# Engineering an antibody Fv against an archaeal DUF211 protein

A surface that mixes charged and nonpolar side chains poses a double problem: a binder must cover the nonpolar groups while offering partners to the charges it strips of water. The target here, a DUF211 domain-containing protein from Archaea, presents such a surface on its helices and adjoining loops. Every structure and outcome below is computed, and none is confirmed by experiment.

Target sequence: MGETTTTVRIRRLVLDVLKPHQPRMDVLAYAVAELAGVNSVNLTRTETDSSTEGIVVTIVGDNLIYKDIENVLRDYGSSIHSVDEVVAGEQIIDSVALPDEEER

Starting Fv: VH: EVQLVQSGAEVKKPGASVKVSCKASGYNFDYRAIHWVRQAPGQGLEWIGGILAVDGWTYYRRKFQGRVTMTADTSTSTVYMELSSLRSEDTAVYYCARLSLGYDTGPDTFDYWGQGTLVTVSS VL: DVQVTQSPSSLSASVGDRVTITCRSSQSIDDDNGSNRLSWYLHKPGKAPQLLIYDVSSRLSGVPDRFSGSGSGTDFTLTISSLQPEDFATYYCLQKHDLLATFGQGTKVEIK

Backbone model:
């Protein structure tokens, strides 16, 4: 148990999220982007009704922690309806034809 | 460093209002929530509500709805909590606290606190 | 809505004693990701409350390892394995639910 192990991490998440009209999208984006391991986040509105909005949240980073992301969303009244895409891998991710790199 | 500095002690009569301020520094105030917690003499901590500074979005414990108003002034990085129709039971130390969003301190906690403001309601 | 009850309300103990405080919530917010939104605070007169434990069992950096948290569902425990003179204080659990938060009523720990 003393050996270094390869670290597989979540690098990208695409989430279908139900959001109340408040807070504003930029507030929620900022909060998610402040989490450690997050490099960038995009929020795109897909639909809206009288009390809520459907949004797609795309998160890219070096070490995405699903629990932390979900907690931030819940702190602002949002909930994850579905996880539409997950990308996991070592620190450097390329096409199948490219050599893997250990660090970024 | 994150700092929350509150206004000084207040003495009020029943039926009056009090407005306590909480000036923040050392972080991006606009995009962070500030919550308020009080402690009456001989009692436990009681959560009152919170405000998201830039959005002005507020959420209050039902017990305080109708009597509490929280506001934020982003130009001065200051949150205000106003409590109206004061009763003797409102005598307490009032604290502001910042809601944590980082995994180092864990989400859903209060990571930095103001020094507290004593509000005394007496006839 | 959510009610949080601590027990005992107070206790007296000697230096070196093991102290256990329980916190019971009227609702569980446990979910598939295992997130329990419960934390523990220490409060001394004249000072602001101080976070000890977050996420049920995670110790804040700088908090001595004699403090530990455990529990799940609706029942949670703070344990001080060997009470020290500086540990006399009132301890609170906090449960966050949706946008709201609820403190337990507190447990006063007095040193004999």
């Amino acid at each position: 148990m003393g050996e270094t192990t390869t670290t597989v991490r979540i690098r990208r998440l695409v989430l279908d999220v139900l959001k109340p009209h408040q807070p504003r999208m930029d507030v929620l984006a900022y909060a998610v982007a402040e989490l450690a391991g997050v490099n960038s986040v995009n929020l795109t509105r897909t639909e809206t009704d009288s009390s809520t909005e459907g949004i797609v949240v795309t998160i890219v980073g070096d070490n995405l922690i699903y629990k932390d992301i979900e907690n931030v969303l819940r702190d602002y009244g949002s909930s994850i309806h579905s996880v539409d895409e997950v990308v996991a891998g070592e620190q450097i991710i390329d096409s199948v034809a490219l050599p893997d790199e250990e660090e970024r | 460093e994150v700092q929350l500095v509150q206004s000084g002690a207040e003495v009020k009569k029943p039926g009056a209002s009090v407005k306590v301020s909480c000036k923040a520094s050392g972080y991006n105030f606009d995009y962070r929530a500030i919550h308020w917690v009080r402690q009456a003499p001989g009692q436990g901590l009681e959560w009152i509500g919170g405000i998201l500074a830039v959005d002005g979005w507020t959420y209050y414990r039902r017990k305080f709805q109708g009597r509490v108003t929280m506001t934020a002034d982003t130009s001065t990085s200051t949150v205000y909590m106003e409590l109206s129709s004061l009763r003797s039971e409102d005598t307490a130390v009032y604290y502001c606290a910042r809601l944590s969003l980082g995994y180092d301190t864990g989400p859903d906690t209060f990571d930095y606190w103001g020094q507290g403001t004593l509000v005394t309601v007496s006839s | 809505d959510v009610q949080v009850t601590q027990s005992p309300s107070s206790l007296s103990a000697s230096v070196g004693d093991r102290v256990t405080i329980t916190c019971r919530s009227s609702q569980s917010i446990d979910d598939d990701n295992g997130s329990n939104r419960l934390s523990w605070y220490l409060h001394k007169p004249g000072k602001a409350p101080q976070l000890l434990i977050y996420d049920v069992s995670s110790r804040l950096s700088g908090v001595p390892d004699r403090f530990s948290g455990s529990g799940s569902g609706t029942d949670f425990t703070l344990t001080i394995s060997s009470l020290q003179p500086e540990d006399f204080a009132t301890y609170y659990c906090l449960q966050k639910h949706d946008l709201l938060a609820t403190f337990g009523q507190g447990t006063k720990v007095e040193i004999k």

Residues are numbered sequentially along each chain, without an antibody numbering scheme. Each mutant is made from and compared with the parent, the best design so far. The first parent is the starting Fv, which has no reliable predicted position on the target.

Mutant 1. Should light-chain Lys96→His be made, recognition of the target is predicted to deteriorate. This CDR-L3 mutation trades a long, positively charged side chain for a shorter, mostly neutral ring. Neither version docks convincingly, so no contact explains the loss, and Lys96 stays.

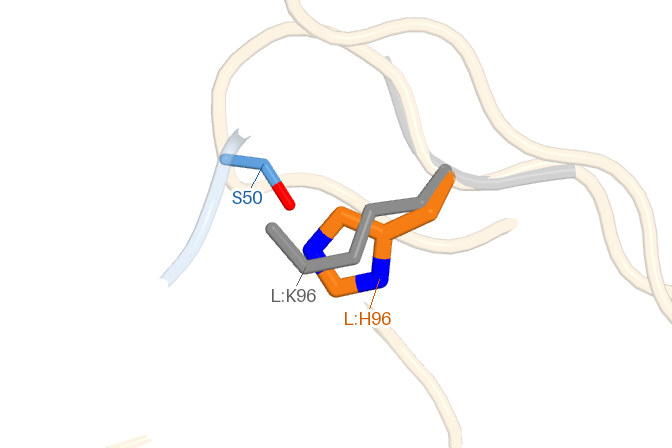
Light-chain Lys96→His with target Ser50, the parent overlaid on the mutant's pose; in close-ups the old side chain is gray, the new one orange and target residues blue. In every panel, a dashed line is a polar contact in that particular model; the discussion ignores those that don't recur across predictions.

Mutant 2. Swapped into the parent, heavy-chain Tyr31→Val impairs predicted binding. CDR-H1 gives up an aromatic ring and a hydroxyl for a small branched group with less reach. The placement of the Fv remains uncertain, leaving the cause open, and the tyrosine is kept.

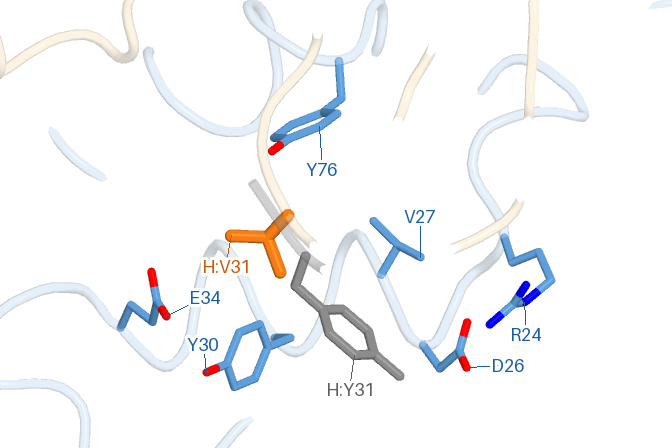
Heavy-chain Tyr31→Val with target Arg24, Asp26, Val27, Tyr30, Glu34 and Tyr76.

Mutant 3. Introduced together, heavy-chain Asp108→Asn and light-chain Asp31→Asn/Asn33→Tyr give a computed affinity that is compromised. CDR-H3 and CDR-L1 each lose a negative charge, and CDR-L1 gains a bulky ring. There is no dependable complex to inspect, and the three effects cannot be separated. None is carried forward.

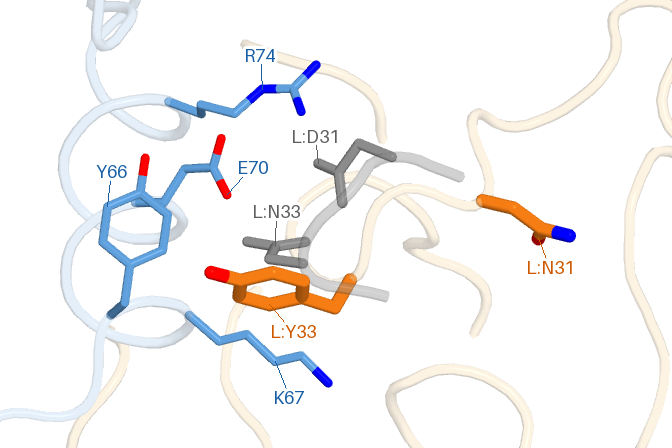
Light-chain Asp31→Asn/Asn33→Tyr with target Tyr66, Lys67, Glu70 and Arg74.

Mutant 4. If light-chain Asn33→Ser/Arg37→Tyr is made, recognition is expected to worsen. Both mutations lie in CDR-L1, where an amide shrinks to a hydroxyl and a positive guanidinium gives way to a neutral ring. The binding geometry is still unresolved, and the parent stands.

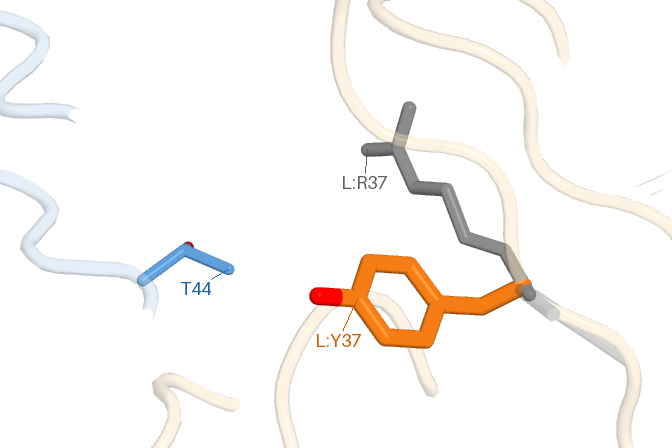
Light-chain Arg37→Tyr with target Thr44, the parent overlaid on the mutant's pose.

Mutant 5. Placed in the parent, heavy-chain Leu52→Pro/Tyr103→Asn and light-chain Asp31→Thr weaken modelled binding. Proline constrains the CDR-H2 backbone, while CDR-H3 loses a ring and CDR-L1 a charge. Without trustworthy contacts, any of these could be responsible, and all are dropped.

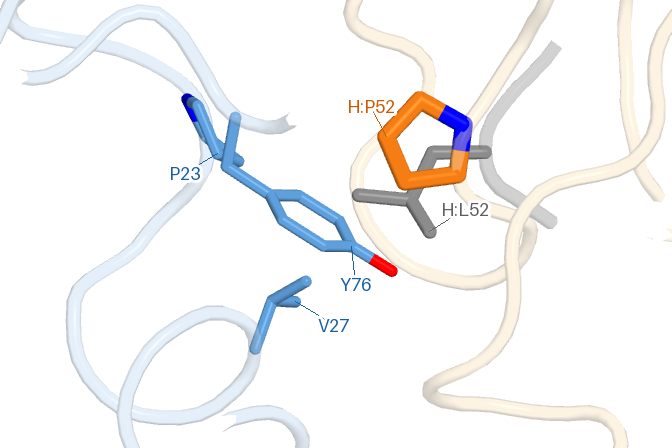
Heavy-chain Leu52→Pro with target Pro23, Val27 and Tyr76.

Mutant 6. Built into the Fv, light-chain Ile29→Lys/Asp31→Arg/Lys96→Asn gives a lower predicted affinity. CDR-L1 becomes markedly more positive as CDR-L3 loses a positive charge. Although the target is rich in acidic residues, this redistribution yields no settled docking arrangement and is not kept.

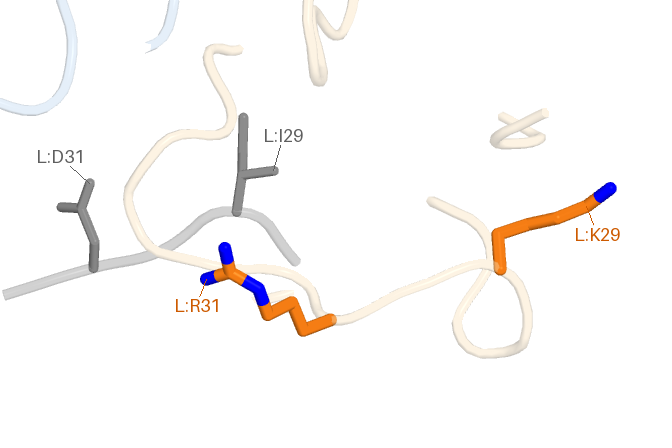
Light-chain Ile29→Lys/Asp31→Arg, the parent overlaid on the mutant's pose.

Mutant 7. Should heavy-chain Leu101→Asp be made, recognition is predicted to decline. A nonpolar CDR-H3 side chain becomes a carboxylate, which is costly to bury. That cost is only a possible explanation, since neither complex is well defined. Leucine remains.

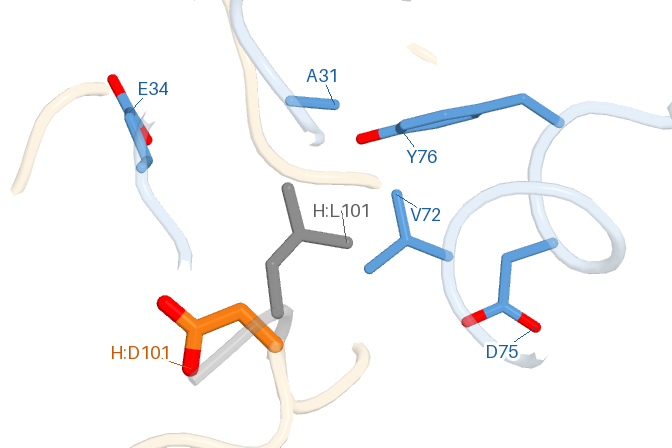
Heavy-chain Leu101→Asp with target Ala31, Glu34, Val72, Asp75 and Tyr76.

Mutant 8. Substituted into the parent, heavy-chain Ser100→Pro reduces computed binding. Proline removes a backbone hydrogen-bond donor and may limit the shapes open to CDR-H3, but the models are too uncertain to show a consequence at the interface. Serine is retained.

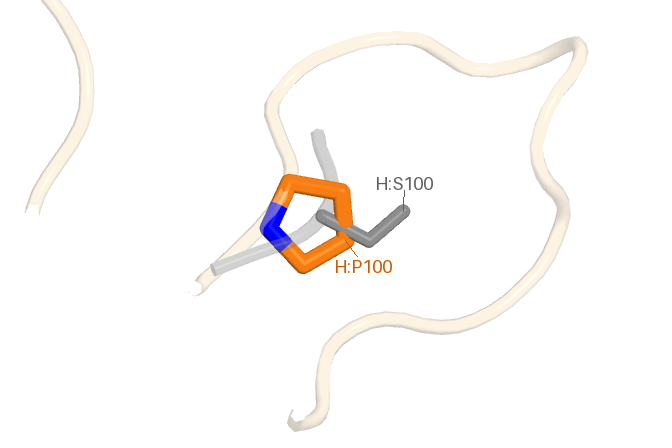
The site of heavy-chain Ser100→Pro.

Mutant 9. Introduced as a pair, heavy-chain Tyr31→Glu and light-chain Ser35→Glu give a poorer expected affinity. Extra negative charge in CDR-H1 and CDR-L1 may sit badly with an acidic target, though no credible pose identifies a particular repulsion. The starting Fv remains the parent.

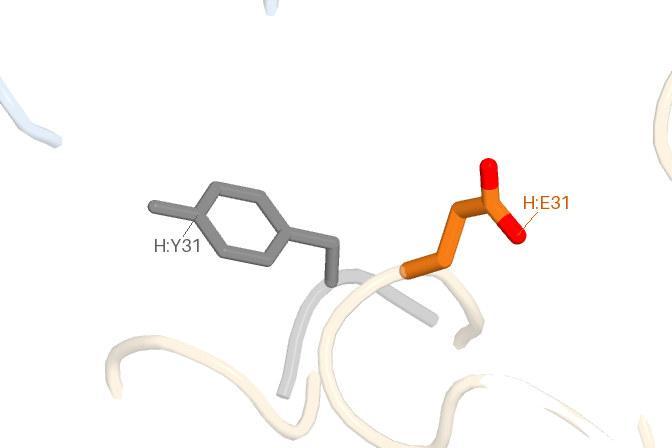
Heavy-chain Tyr31→Glu, the parent overlaid on the mutant's pose.

Mutant 10. Should heavy-chain Tyr103→Lys be made, recognition is predicted to improve greatly. The Fv now takes up a defined position. The new CDR-H3 lysine donates hydrogen bonds to the backbone of target Ala33 and Val38, makes a main-chain hydrogen bond with the backbone of target Glu34, and rests against target Glu34, Leu35 and Ala36. A flexible side chain may fit this helix end more readily than a rigid ring. With no reliable contacts for the tyrosine, however, the benefit of removing it cannot be separated from that of adding lysine. This mutant becomes the parent.

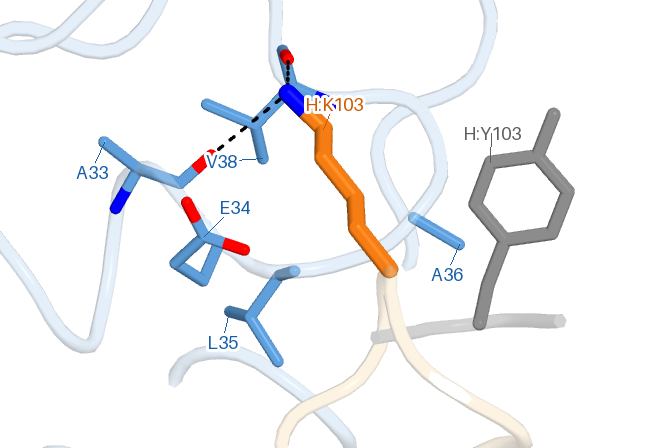
Heavy-chain Tyr103→Lys with target Ala33, Glu34, Leu35, Ala36 and Val38, the parent overlaid on the mutant's pose.

Mutant 11. Swapped into the parent, light-chain Ser35→Gly impairs modelled binding. Neither residue at this CDR-L1 position touches the target consistently, so the effect appears indirect. Light-chain Asp31 loses its salt bridge to target Arg74 and heavy-chain Gly102 its backbone hydrogen bond with target Glu34, although heavy-chain Leu101 gains contact with target Ala31. Glycine may loosen the loop and so shift the Fv. Serine stays.

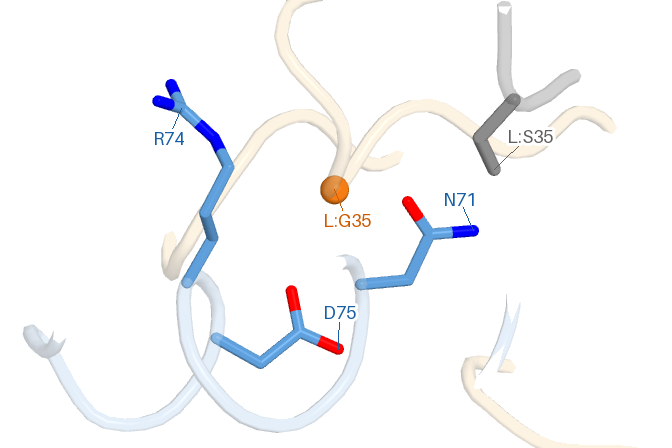
Light-chain Ser35→Gly with target Asn71, Arg74 and Asp75, the parent overlaid on the mutant's pose.

Mutant 12. Introduced together, heavy-chain Asp108→Gly and light-chain Leu99→Thr give an improved predicted affinity. In the parent, the CDR-H3 aspartate lies close to target Asp75, another negative charge. Glycine removes that opposition and hydrogen-bonds to Asp75 through its backbone. In CDR-L3, the leucine lies against the same target aspartate, whereas threonine only grazes target Arg74, Asp75 and Gly77. Elsewhere, heavy-chain Leu101 gains contact with target Ala31 and Tyr76, and light-chain Arg37 bonds to the backbone of target Asn71. Heavy-chain Gly102 and Lys103 give up their backbone bonds with target Glu34, and the lysine also releases target Ala33. Relief of repulsion is a plausible reason for the net gain, but neither mutation is tested alone. Both are carried forward.

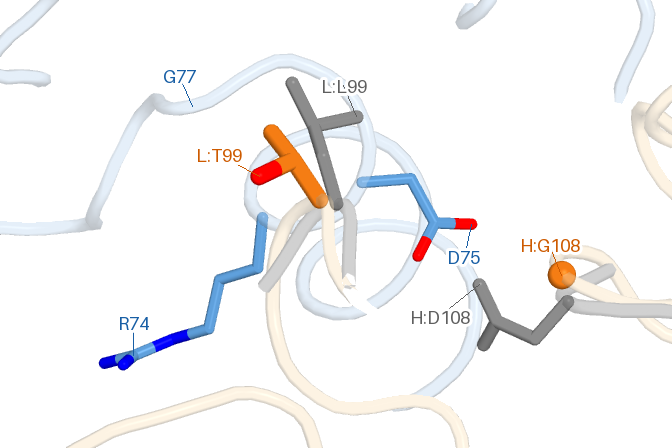
Heavy-chain Asp108→Gly and light-chain Leu99→Thr with target Arg74, Asp75 and Gly77, the parent overlaid on the mutant's pose.

Mutant 13. If heavy-chain Pro107→Ile is made, recognition is expected to improve. The CDR-H3 proline touches only target Val72, while isoleucine also reaches target Leu35, Asp68 and Asn71. Heavy-chain Leu101 moves onto target Val72 and off Tyr30 and Tyr76, and heavy-chain Lys103 parts from target Glu34. The larger branched side chain probably covers the nonpolar patch formed by target Leu35 and Val72 more fully. Isoleucine joins the parent.

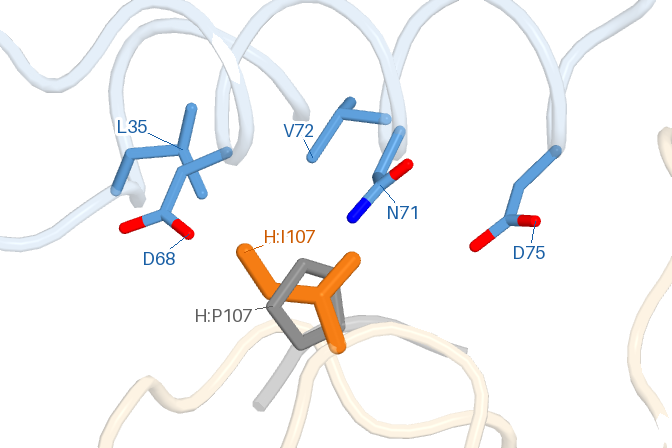
Heavy-chain Pro107→Ile with target Leu35, Asp68, Asn71, Val72 and Asp75.

Mutant 14. Placed in the parent, light-chain Arg37→His severely impairs predicted binding. The CDR-L1 arginine forms a salt bridge with target Asp75, and it both lies against and hydrogen-bonds to target Asn71. Histidine manages only a hydrogen bond to Asp75. Heavy-chain Ile107 also loses target Asp68 and Asn71, and heavy-chain Leu101 loses target Val72. New contacts elsewhere with target Tyr30, Glu34 and Asn71 do not compensate. The position seems to need arginine's reach and positive charge, and arginine is kept.

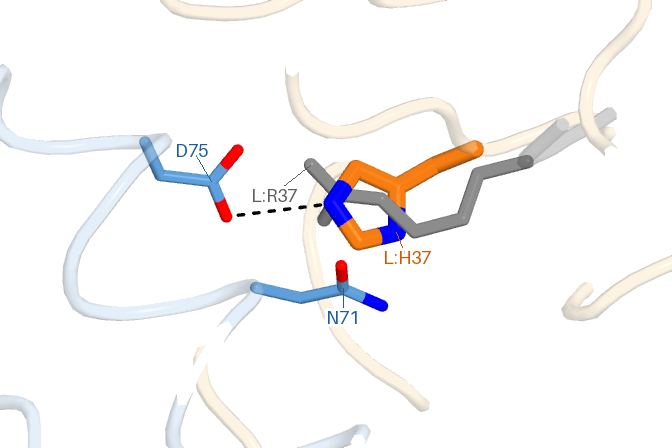
Light-chain Arg37→His with target Asn71 and Asp75, the parent overlaid on the mutant's pose.

Mutant 15. Built into the Fv, heavy-chain Leu52→Val/Lys103→Glu and light-chain Leu60→Glu give a higher computed affinity. In CDR-H2, leucine touches target Pro23, Val27 and Tyr76, while valine keeps only Val27. In CDR-H3, a lysine resting on target Ala36 becomes a glutamate near the like charge of target Glu34. Light-chain position 60, in CDR-L2, has no consistent contact in either form. Heavy-chain Trp57 gains target Gly77 and heavy-chain Leu101 regains target Tyr76, while heavy-chain Asp55 loses a hydrogen bond to target Gln22 and contact with Pro23. These contacts do not readily explain the gain, and no single mutation can be credited. Evidently the modelled interface can now do without a positive charge at heavy-chain position 103. All three mutations are kept.

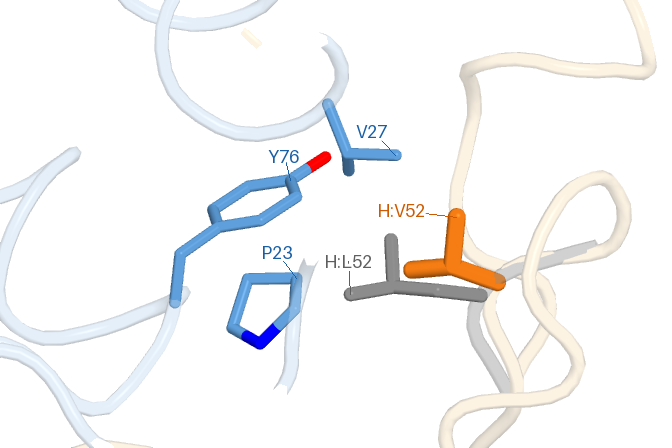
Heavy-chain Leu52→Val with target Pro23, Val27 and Tyr76.

The best design overall is mutant 15, which carries heavy-chain Leu52→Val/Tyr103→Glu/Pro107→Ile/Asp108→Gly and light-chain Leu60→Glu/Leu99→Thr. It is predicted to bind far better than the starting Fv, and its interface is modelled with confidence.

Final Fv: VH: EVQLVQSGAEVKKPGASVKVSCKASGYNFDYRAIHWVRQAPGQGLEWIGGIVAVDGWTYYRRKFQGRVTMTADTSTSTVYMELSSLRSEDTAVYYCARLSLGEDTGIGTFDYWGQGTLVTVSS VL: DVQVTQSPSSLSASVGDRVTITCRSSQSIDDDNGSNRLSWYLHKPGKAPQLLIYDVSSRESGVPDRFSGSGSGTDFTLTISSLQPEDFATYYCLQKHDTLATFGQGTKVEIK

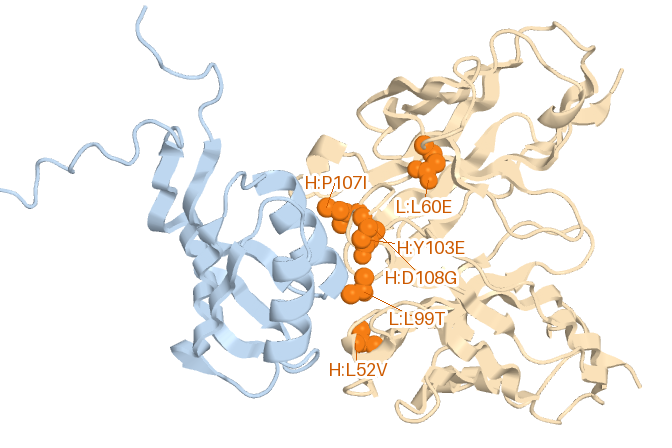
The whole final complex, with the target pale blue, the Fv pale orange and side chains that differ from the start as orange spheres.

The predictions favor a binder that complements the neighboring charges of target Arg74 and Asp75. Light-chain Arg37 and Lys96 form salt bridges with the aspartate. The arginine meets the carboxylate of light-chain Asp98, the hydroxyl of light-chain Ser35 and the backbone of light-chain Thr99.

Beside this polar cluster, they favor branched nonpolar side chains at heavy-chain Leu101 and Ile107, which together cover target Ala31, Leu35, Val72 and Tyr76. Aromatic rings extend the interface, with heavy-chain Tyr31 on target Asp26, Val27 and Tyr30, and heavy-chain Trp57 on target Gln22, Pro23, Tyr76 and Gly77. The better designs carry a flexible polar side chain of either charge at heavy-chain position 103, and the best have glycine at heavy-chain position 108, where aspartate would face target Asp75.

The predictions disfavor tyrosine at heavy-chain position 103, histidine in place of light-chain Arg37 or Lys96, and glycine at light-chain position 35. Valine, proline and aspartate at heavy-chain positions 31, 100 and 101, respectively, also fare worse, although these, like the light-chain Lys96 mutation, are tested only in a parent whose docking is uncertain.